User: Which surface of this Lactobacillaceae ribosomal L7Ae/L30e/S12e/Gadd45 family protein does the nanobody cover?

Target: MNNQKYLNLIGIAKRAGKVVTGEAIILNAIRKHHVALLIIASDTGQATTKKFIDKAGSYNVTYHHLITRQQLSDAIGAPRTMIGITDRGFAKKLTEIKNN

Starting nanobody: QVQLVESGGGSVQAGGSLRLSCAASGQTSSIDAMGWFRQAPGKEREGVAALLITHKITYYADSVKGRFTVSLDNAKNTVYLQMNSLKPEDTALYYCAAVTSLGGYPLRPRAYDYWGQGTQVTVSA

Co-folded model of the target and the binder:
């Protein structure tokens, strides 16, 4: 996987207004089927990681846990342990980068 | 590529115990999750237990919670399934599975790319 290309695309999605942040907001967006891809930082604590994997599973939301909190926060421009990608186009491209 | 070999299956009376092993070989450092699945005759393959390796998060089917334990020996790249208090309903062909980047619910077979050939577990009344 090309980490820099992946992180750059997250930044573009953020600037395009296609990213939701905050645990409560992300959970609500998952329930409303507004999250096309959930990104969880790879160094997120066990309890939080499990909580969100379980919720994503219940709603058939694909997730990635490939990049660290530091990498994610740098891409977003704020401290974040997770984000929801709300656009299917960005989600598809991010998944293509992950698979290469 | 990852290769998986299960062992430890067999026949046991109800109430007994078995320990299954799944040895992984090949590019094992890239494995993100490993899971145990089972399929009884005439039924769909179902998730039994799974382990997310980096986070050390475990998942169990409700039907096996409190009786089965999944664990990992990192040094041997081997995942285990300790099965206690076995019931006739646990009779099935048990499969080990692995994936390099888990992106779905850990007890769903579709989340996994690599599969072993299976080991039979038979529990008599």
């Amino acid at each position: 996987m090309n980490n820099q290309k992946y992180l750059n695309l997250i930044g573009i999605a953020k600037r395009a207004g296609k990213v939701v942040t905050g645990e409560a907001i992300i959970l609500n967006a998952i329930r409303k089927h507004h999250v096309a891809l959930l990104i969880i930082a790879s160094d997120t604590g066990q309890a939080t990681t499990k909580k969100f994997i379980d919720k994503a599973g219940s709603y058939n939301v694909t997730y990635h846990h490939l990049i660290t909190r530091q990498q994610l926060s740098d891409a977003i421009g704020a401290p974040r342990t997770m984000i929801g990608i709300t656009d299917r186009g960005f989600a598809k491209k991010l998944t293509e980068i992950k698979n290469n | 590529q990852v290769q998986l070999v299960e062992s430890g299956g067999g026949s046991v009376q109800a109430g007994g115990s078995l320990r299954l092993s799944c040895a992984a070989s090949g590019q094992t450092s890239s494995i993100d999750a490993m899971g145990w699945f089972r399929q009884a005759p005439g039924k769909e393959r179902e998730g039994v237990a799974a382990l997310l390796i980096t986070h050390k998060i475990t998942y169990y089917a409700d039907s096996v919670k409190g009786r089965f334990t999944v664990s990992l020996d990192n040094a041997k790249n081997t995942v285990y399934l300790q099965m206690n208090s076995l019931k006739p309903e646990d009779t099935a062909l048990y499969y080990c599975a692995a994936v390099t980047s888990l992106g779905g619910y850990p007890l769903r077979p579709r989340a996994y790319d690599y599969w072993g050939q299976g080991t039979q577990v038979t529990v008599s009344a």

Reply: It covers the target helix running through Q46, K50, D54 and G57, and the neighbouring stretch from N60 to H65. CDR2 lies mainly along the helix, CDR3 reaches target Y63, and CDR1 meets target H65. Numbering is sequential along each chain, not an antibody scheme. All structures and binding effects here are computed, not measured.

User: In the binder, T58 in CDR2 grazes target K50, and G103 in CDR3 shares a backbone hydrogen bond with target Y63. Is T58->D with G103->A likely to strengthen binding?

Reply: No, it probably weakens it. A103 rests against target T62, and both 103 and G104 lose their bonds to target Y63. Disturbed backbone pairing may be responsible, though this step doesn't separate the edits.

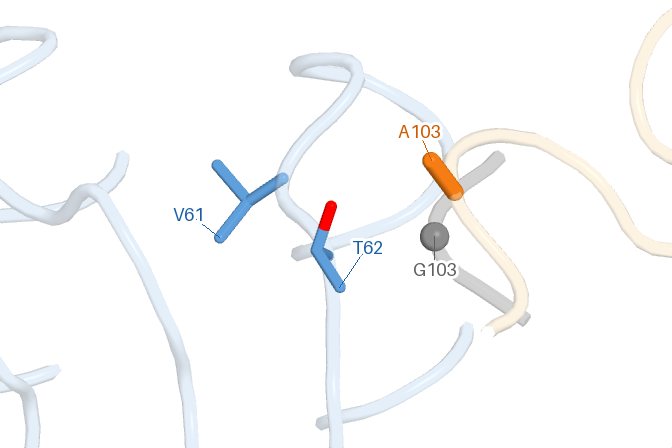
G103->A near target V61 and T62, with the old side chain gray, the new one orange and target residues blue. Here and below, any dashes link polar atoms that lie close in one sampled model; the description keeps to bonds found in a majority of the models.

User: Y59 in CDR2 hydrogen-bonds to target D54, and S101 in CDR3 brushes target L66 and K98. Should Y59->S with S101->F be avoided?

Reply: Yes, predicted binding drops sharply. No reliable pose emerges, so the lost tyrosine bond and the added bulk both remain suspects.

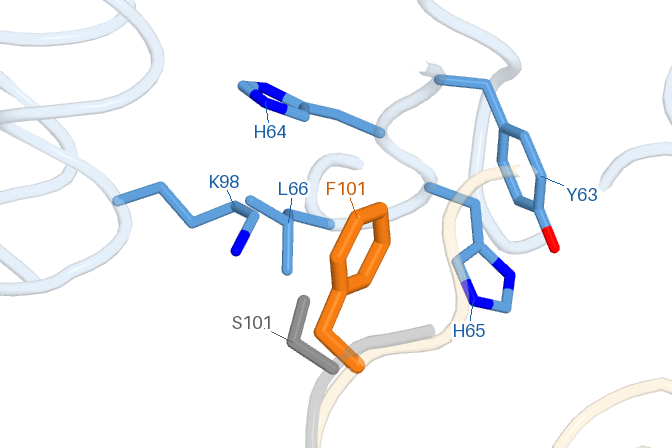
S101->F beside target Y63, L66 and K98.

User: D32 in CDR1 hydrogen-bonds to target H65. Say whether D32->N raises binding.

Reply: It doesn't; it is predicted to lower it. N32 makes no lasting contact. The amide is about the same size as the acid, so the negative charge probably matters.

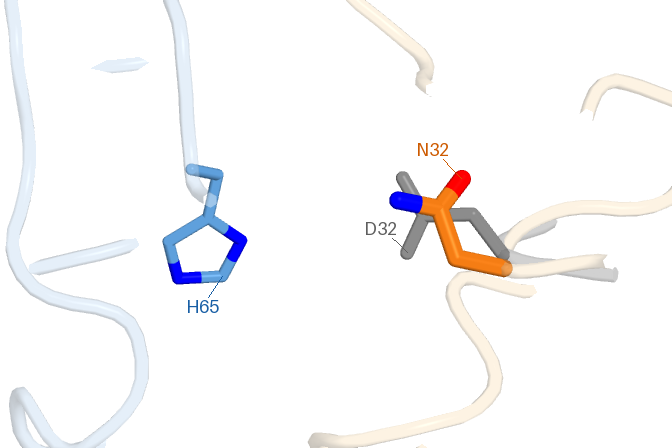
D32->N beside target H65.

User: G103 pairs with the backbone of target Y63. Does G103->Y render the binder less effective?

Reply: Yes, less effective in the predictions. Y103 lies against target T62 and the pairing disappears, while binder Y105 and P106 lose their helix contacts. The large ring seems to displace the loop.

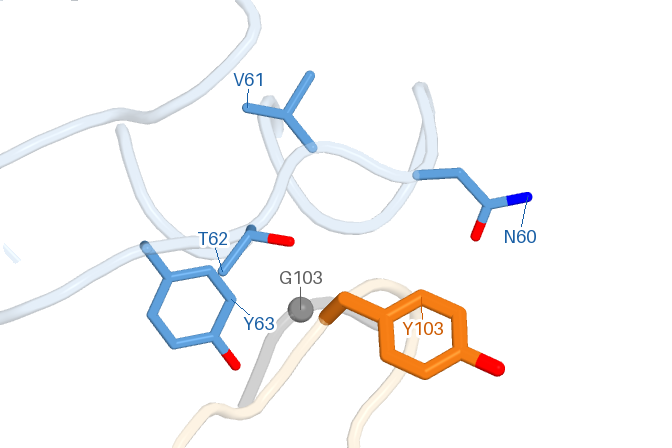
G103->Y near target T62 and Y63.

User: L102 in CDR3 leans on target Y63. Is L102->Y likely to strengthen binding?

Reply: No, it probably weakens it greatly. Y102 still meets target Y63, but binder G104 loses its backbone bond there. The bulkier ring may nudge the loop, though the contacts hardly explain so large a loss.

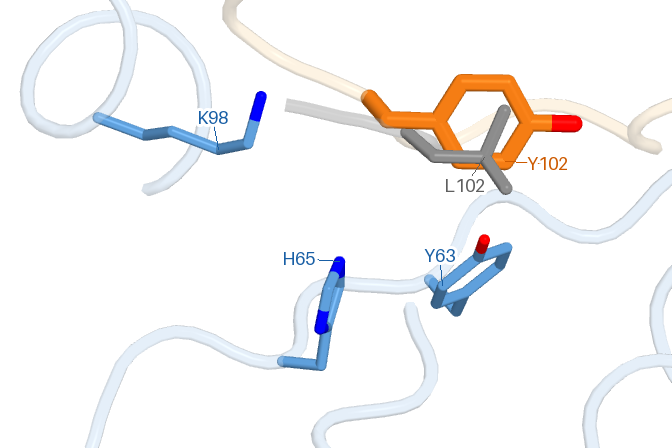
L102->Y among target Y63, H65 and K98.

User: In CDR3, Y105 rests on target G57 and P106 on target I53. Should Y105->F with P106->V be avoided?

Reply: Yes, modelled binding drops. F105 only skims target G57, V106 has no stable contact, and the binder shifts, losing both backbone bonds to target Y63. Proline's rigidity or tyrosine's hydroxyl may help position the loop.

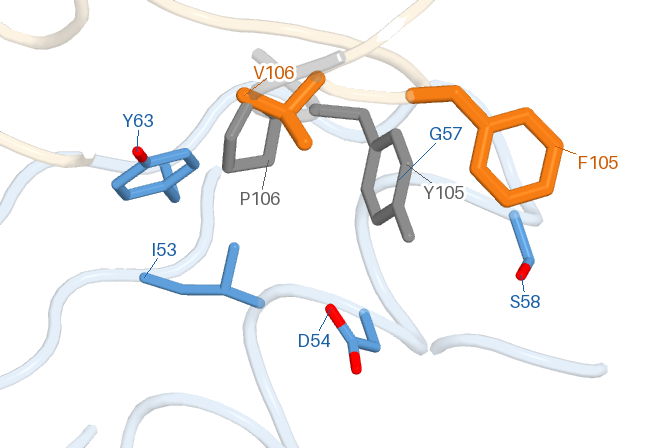
Y105->F and P106->V near target I53, G57 and Y63.

User: Binder D32 bonds to target H65, while T54 in CDR2 has no consistent partner. Say whether D32->E with T54->D raises binding.

Reply: It doesn't; computed binding falls steeply, and the binder can't be placed with confidence. The longer acid may fit poorly, or a second acid near the same histidine may be unfavorable.

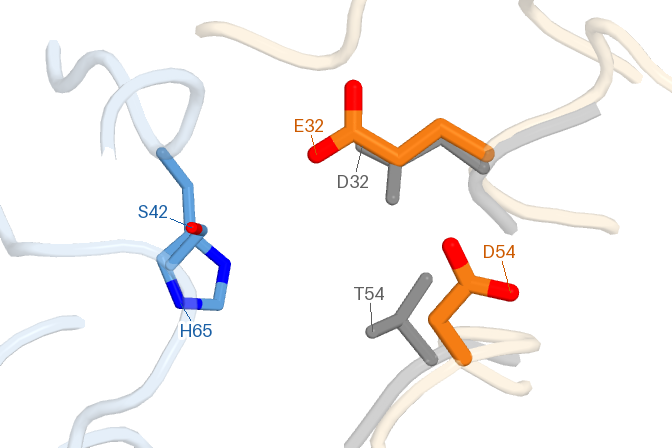
D32->E and T54->D near target S42 and H65.

User: Binder T58 lightly touches target K50, and Y59 bonds to target D54. Does T58->E with Y59->L render the binder less effective?

Reply: Yes, it is predicted to be far less effective, with no dependable pose. Leucine cannot supply tyrosine's hydrogen bond, although the glutamate could also contribute.

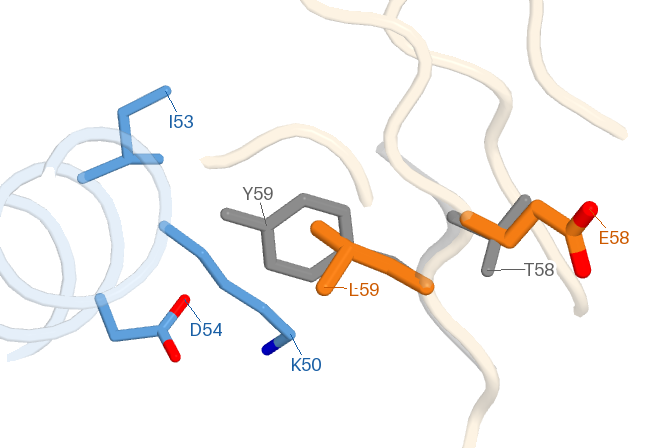
T58->E and Y59->L near target K50, I53 and D54.

User: K56 in CDR2 just reaches target Q46. Is K56->I likely to strengthen binding?

Reply: No, it probably weakens it. I56 makes a backbone hydrogen bond to target Q46, so the contacts don't explain the decline.

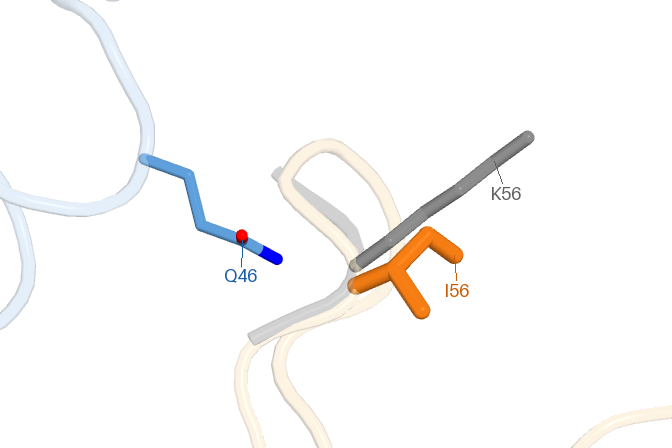
K56->I beside target Q46.

User: Binder Y59 hydrogen-bonds to target D54. Should Y59->D on its own be avoided?

Reply: Yes, expected binding drops sharply, leaving no trustworthy pose. Aspartate probably repels target D54. Since the serine and leucine variants also fare badly, tyrosine's reach and hydroxyl together likely suit this spot.

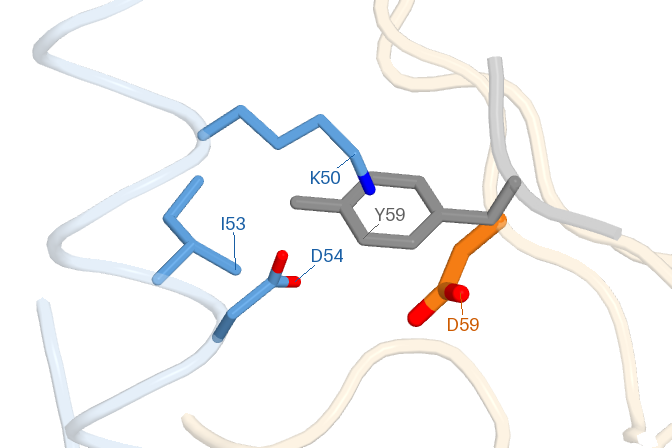
Y59->D near target K50, I53 and D54.

User: R108 in CDR3 hydrogen-bonds to target N60 and the backbone of target G57. Say whether R108->S raises binding.

Reply: It doesn't; it lowers predicted binding. S108 keeps neither bond, probably because it is too short to reach the end of the helix.

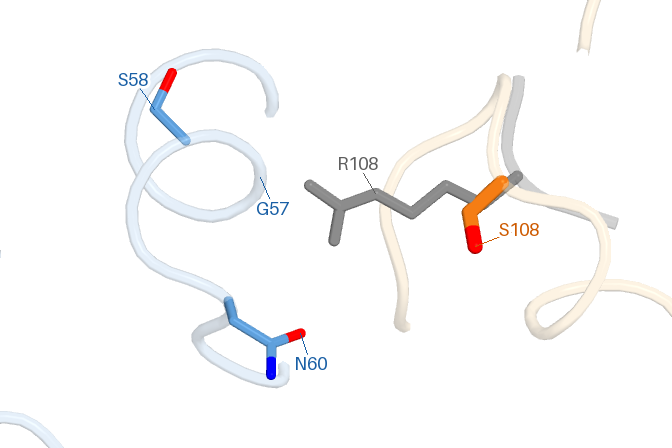
R108->S near target G57, S58 and N60.

User: L52 in CDR2 grazes target I53, and S101 brushes target L66 and K98. Does L52->I with S101->D render the binder less effective?

Reply: No, more effective in the predictions, and both edits enter the parent sequence, on which further edits build. D101 forms a salt bridge with target K98, I52 lightly touches target I53 and H65, and binder H55 gains a hydrogen bond and packing with target H65. The charge pair is a plausible cause, but neither edit is tested alone.

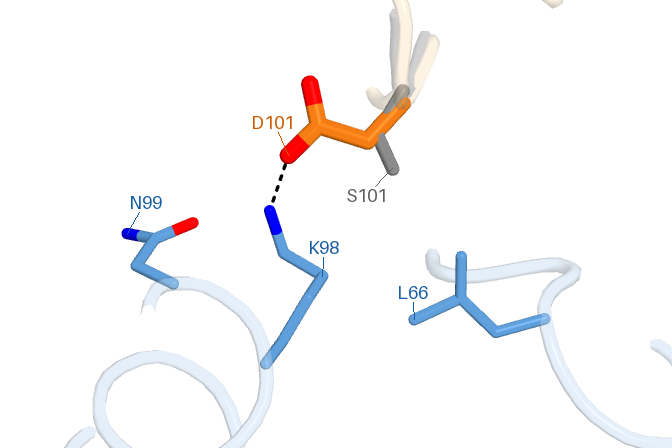
S101->D near target L66, K98 and N99.

User: In this parent sequence, G103 still pairs with the backbone of target Y63. Is G103->T likely to strengthen binding?

Reply: Yes, likely, and it is carried forward. T103 keeps the pairing, and binder L102 gains a backbone bond to target H65. Threonine's branched side chain may favor an extended, strand-like backbone. The alanine and tyrosine variants come from a different parent sequence, so context may matter too.

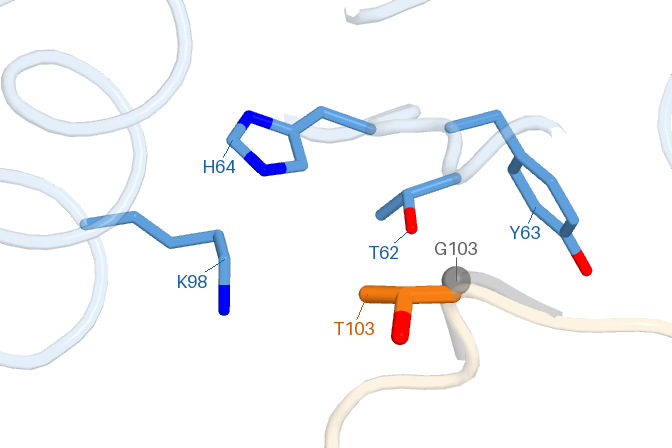
G103->T near target T62, Y63 and H64.

User: The backbone of binder L102 bonds to target H65, and that of G104 to target Y63. Should L102->I with G104->L be avoided?

Reply: No, it boosts predicted binding, and both edits join the parent sequence. L104 keeps its backbone bond, I102 only brushes target Y63 and H65, and binder P106 loses its contact with target I53. The contacts don't account for the gain; replacing a flexible glycine might stiffen the loop, but either edit could be responsible.

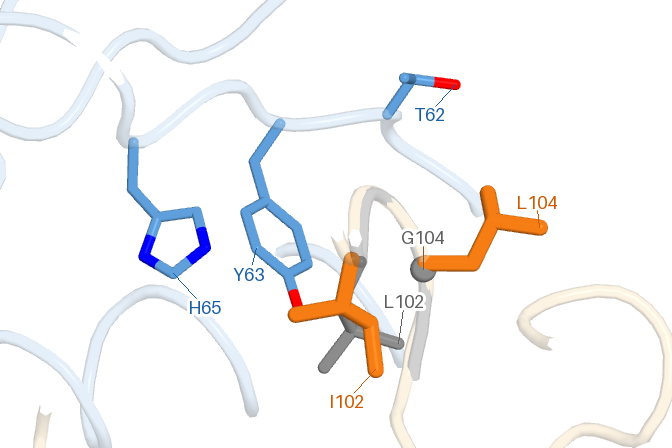
L102->I and G104->L near target T62, Y63 and H65.

User: Binder T103 and L104 both make backbone bonds to target Y63, and T103 also nestles against it. Say whether T103->V with L104->F raises binding.

Reply: It doesn't; modelled binding is much lower, and the pose is uncertain. Valine has threonine's shape without its hydroxyl, and phenylalanine adds bulk, so either could unsettle the loop.

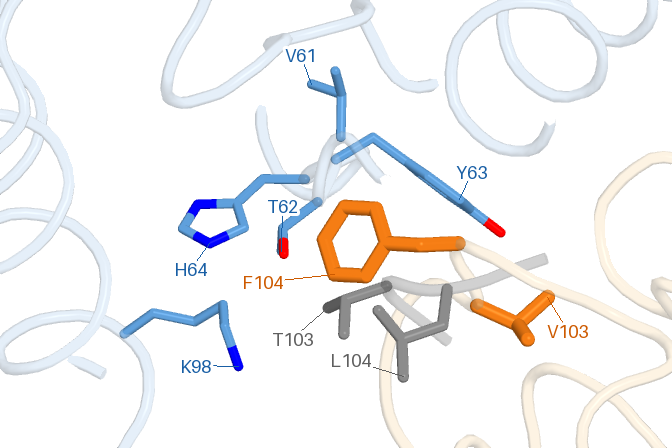
T103->V and L104->F near target T62, Y63 and H64.

User: Binder T103 pairs with and rests against target Y63. Does T103->L alone render the binder less effective?

Reply: Yes, far less effective by prediction. L103 retains the backbone bond and presses against target K98. That bond alone is apparently not enough: a larger, greasy side chain may sit poorly beside the lysine that partners binder D101.

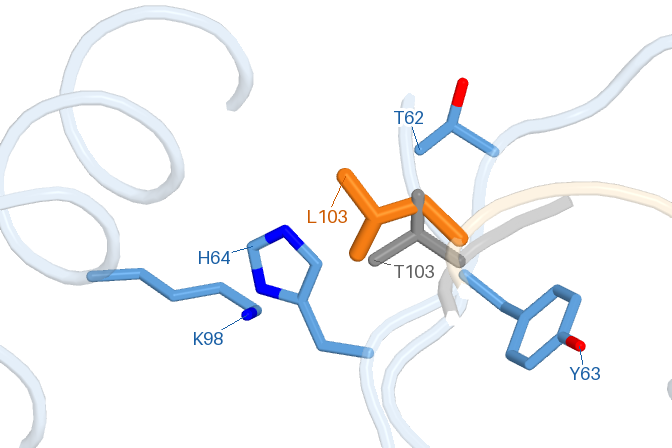
T103->L near target Y63, H64 and K98.

User: Which design comes out best, and what does this target want?

Reply: The best carries L52->I, S101->D, L102->I, G103->T and G104->L. It is predicted to bind far better than the start, with a confidently modelled interface.

Final sequence: QVQLVESGGGSVQAGGSLRLSCAASGQTSSIDAMGWFRQAPGKEREGVAALIITHKITYYADSVKGRFTVSLDNAKNTVYLQMNSLKPEDTALYYCAAVTDITLYPLRPRAYDYWGQGTQVTVSA

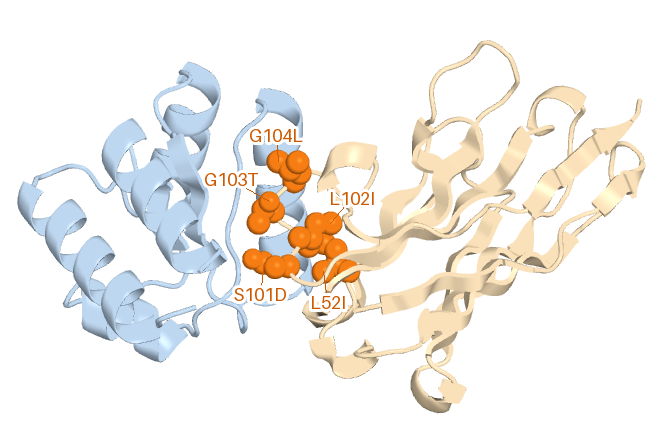
The final complex, with the target pale blue, the binder pale orange and side chains that differ from the start as orange spheres.

The predictions favor a CDR3 whose backbone at 103 and 104 hydrogen-bonds to target Y63, with small, polar threonine at 103 and an acid at 101 facing target K98. Aliphatic residues suit binder positions 52, 102 and 104, though these edits, like the acid, are supported only in pairs.

Along the target helix, they favor tyrosine at binder 59 to reach target D54, hydrophobic packing from binder I57 and Y105, and a long hydrogen-bond donor, arginine, at 108 for target G57 and N60. Binder D32 and H55 provide polar partners for target H65.

They disfavor tyrosine at binder 102, tyrosine or leucine at 103, isoleucine at 56, neutralizing D32, shortening Y59 or R108, and replacing Y105 and P106 together.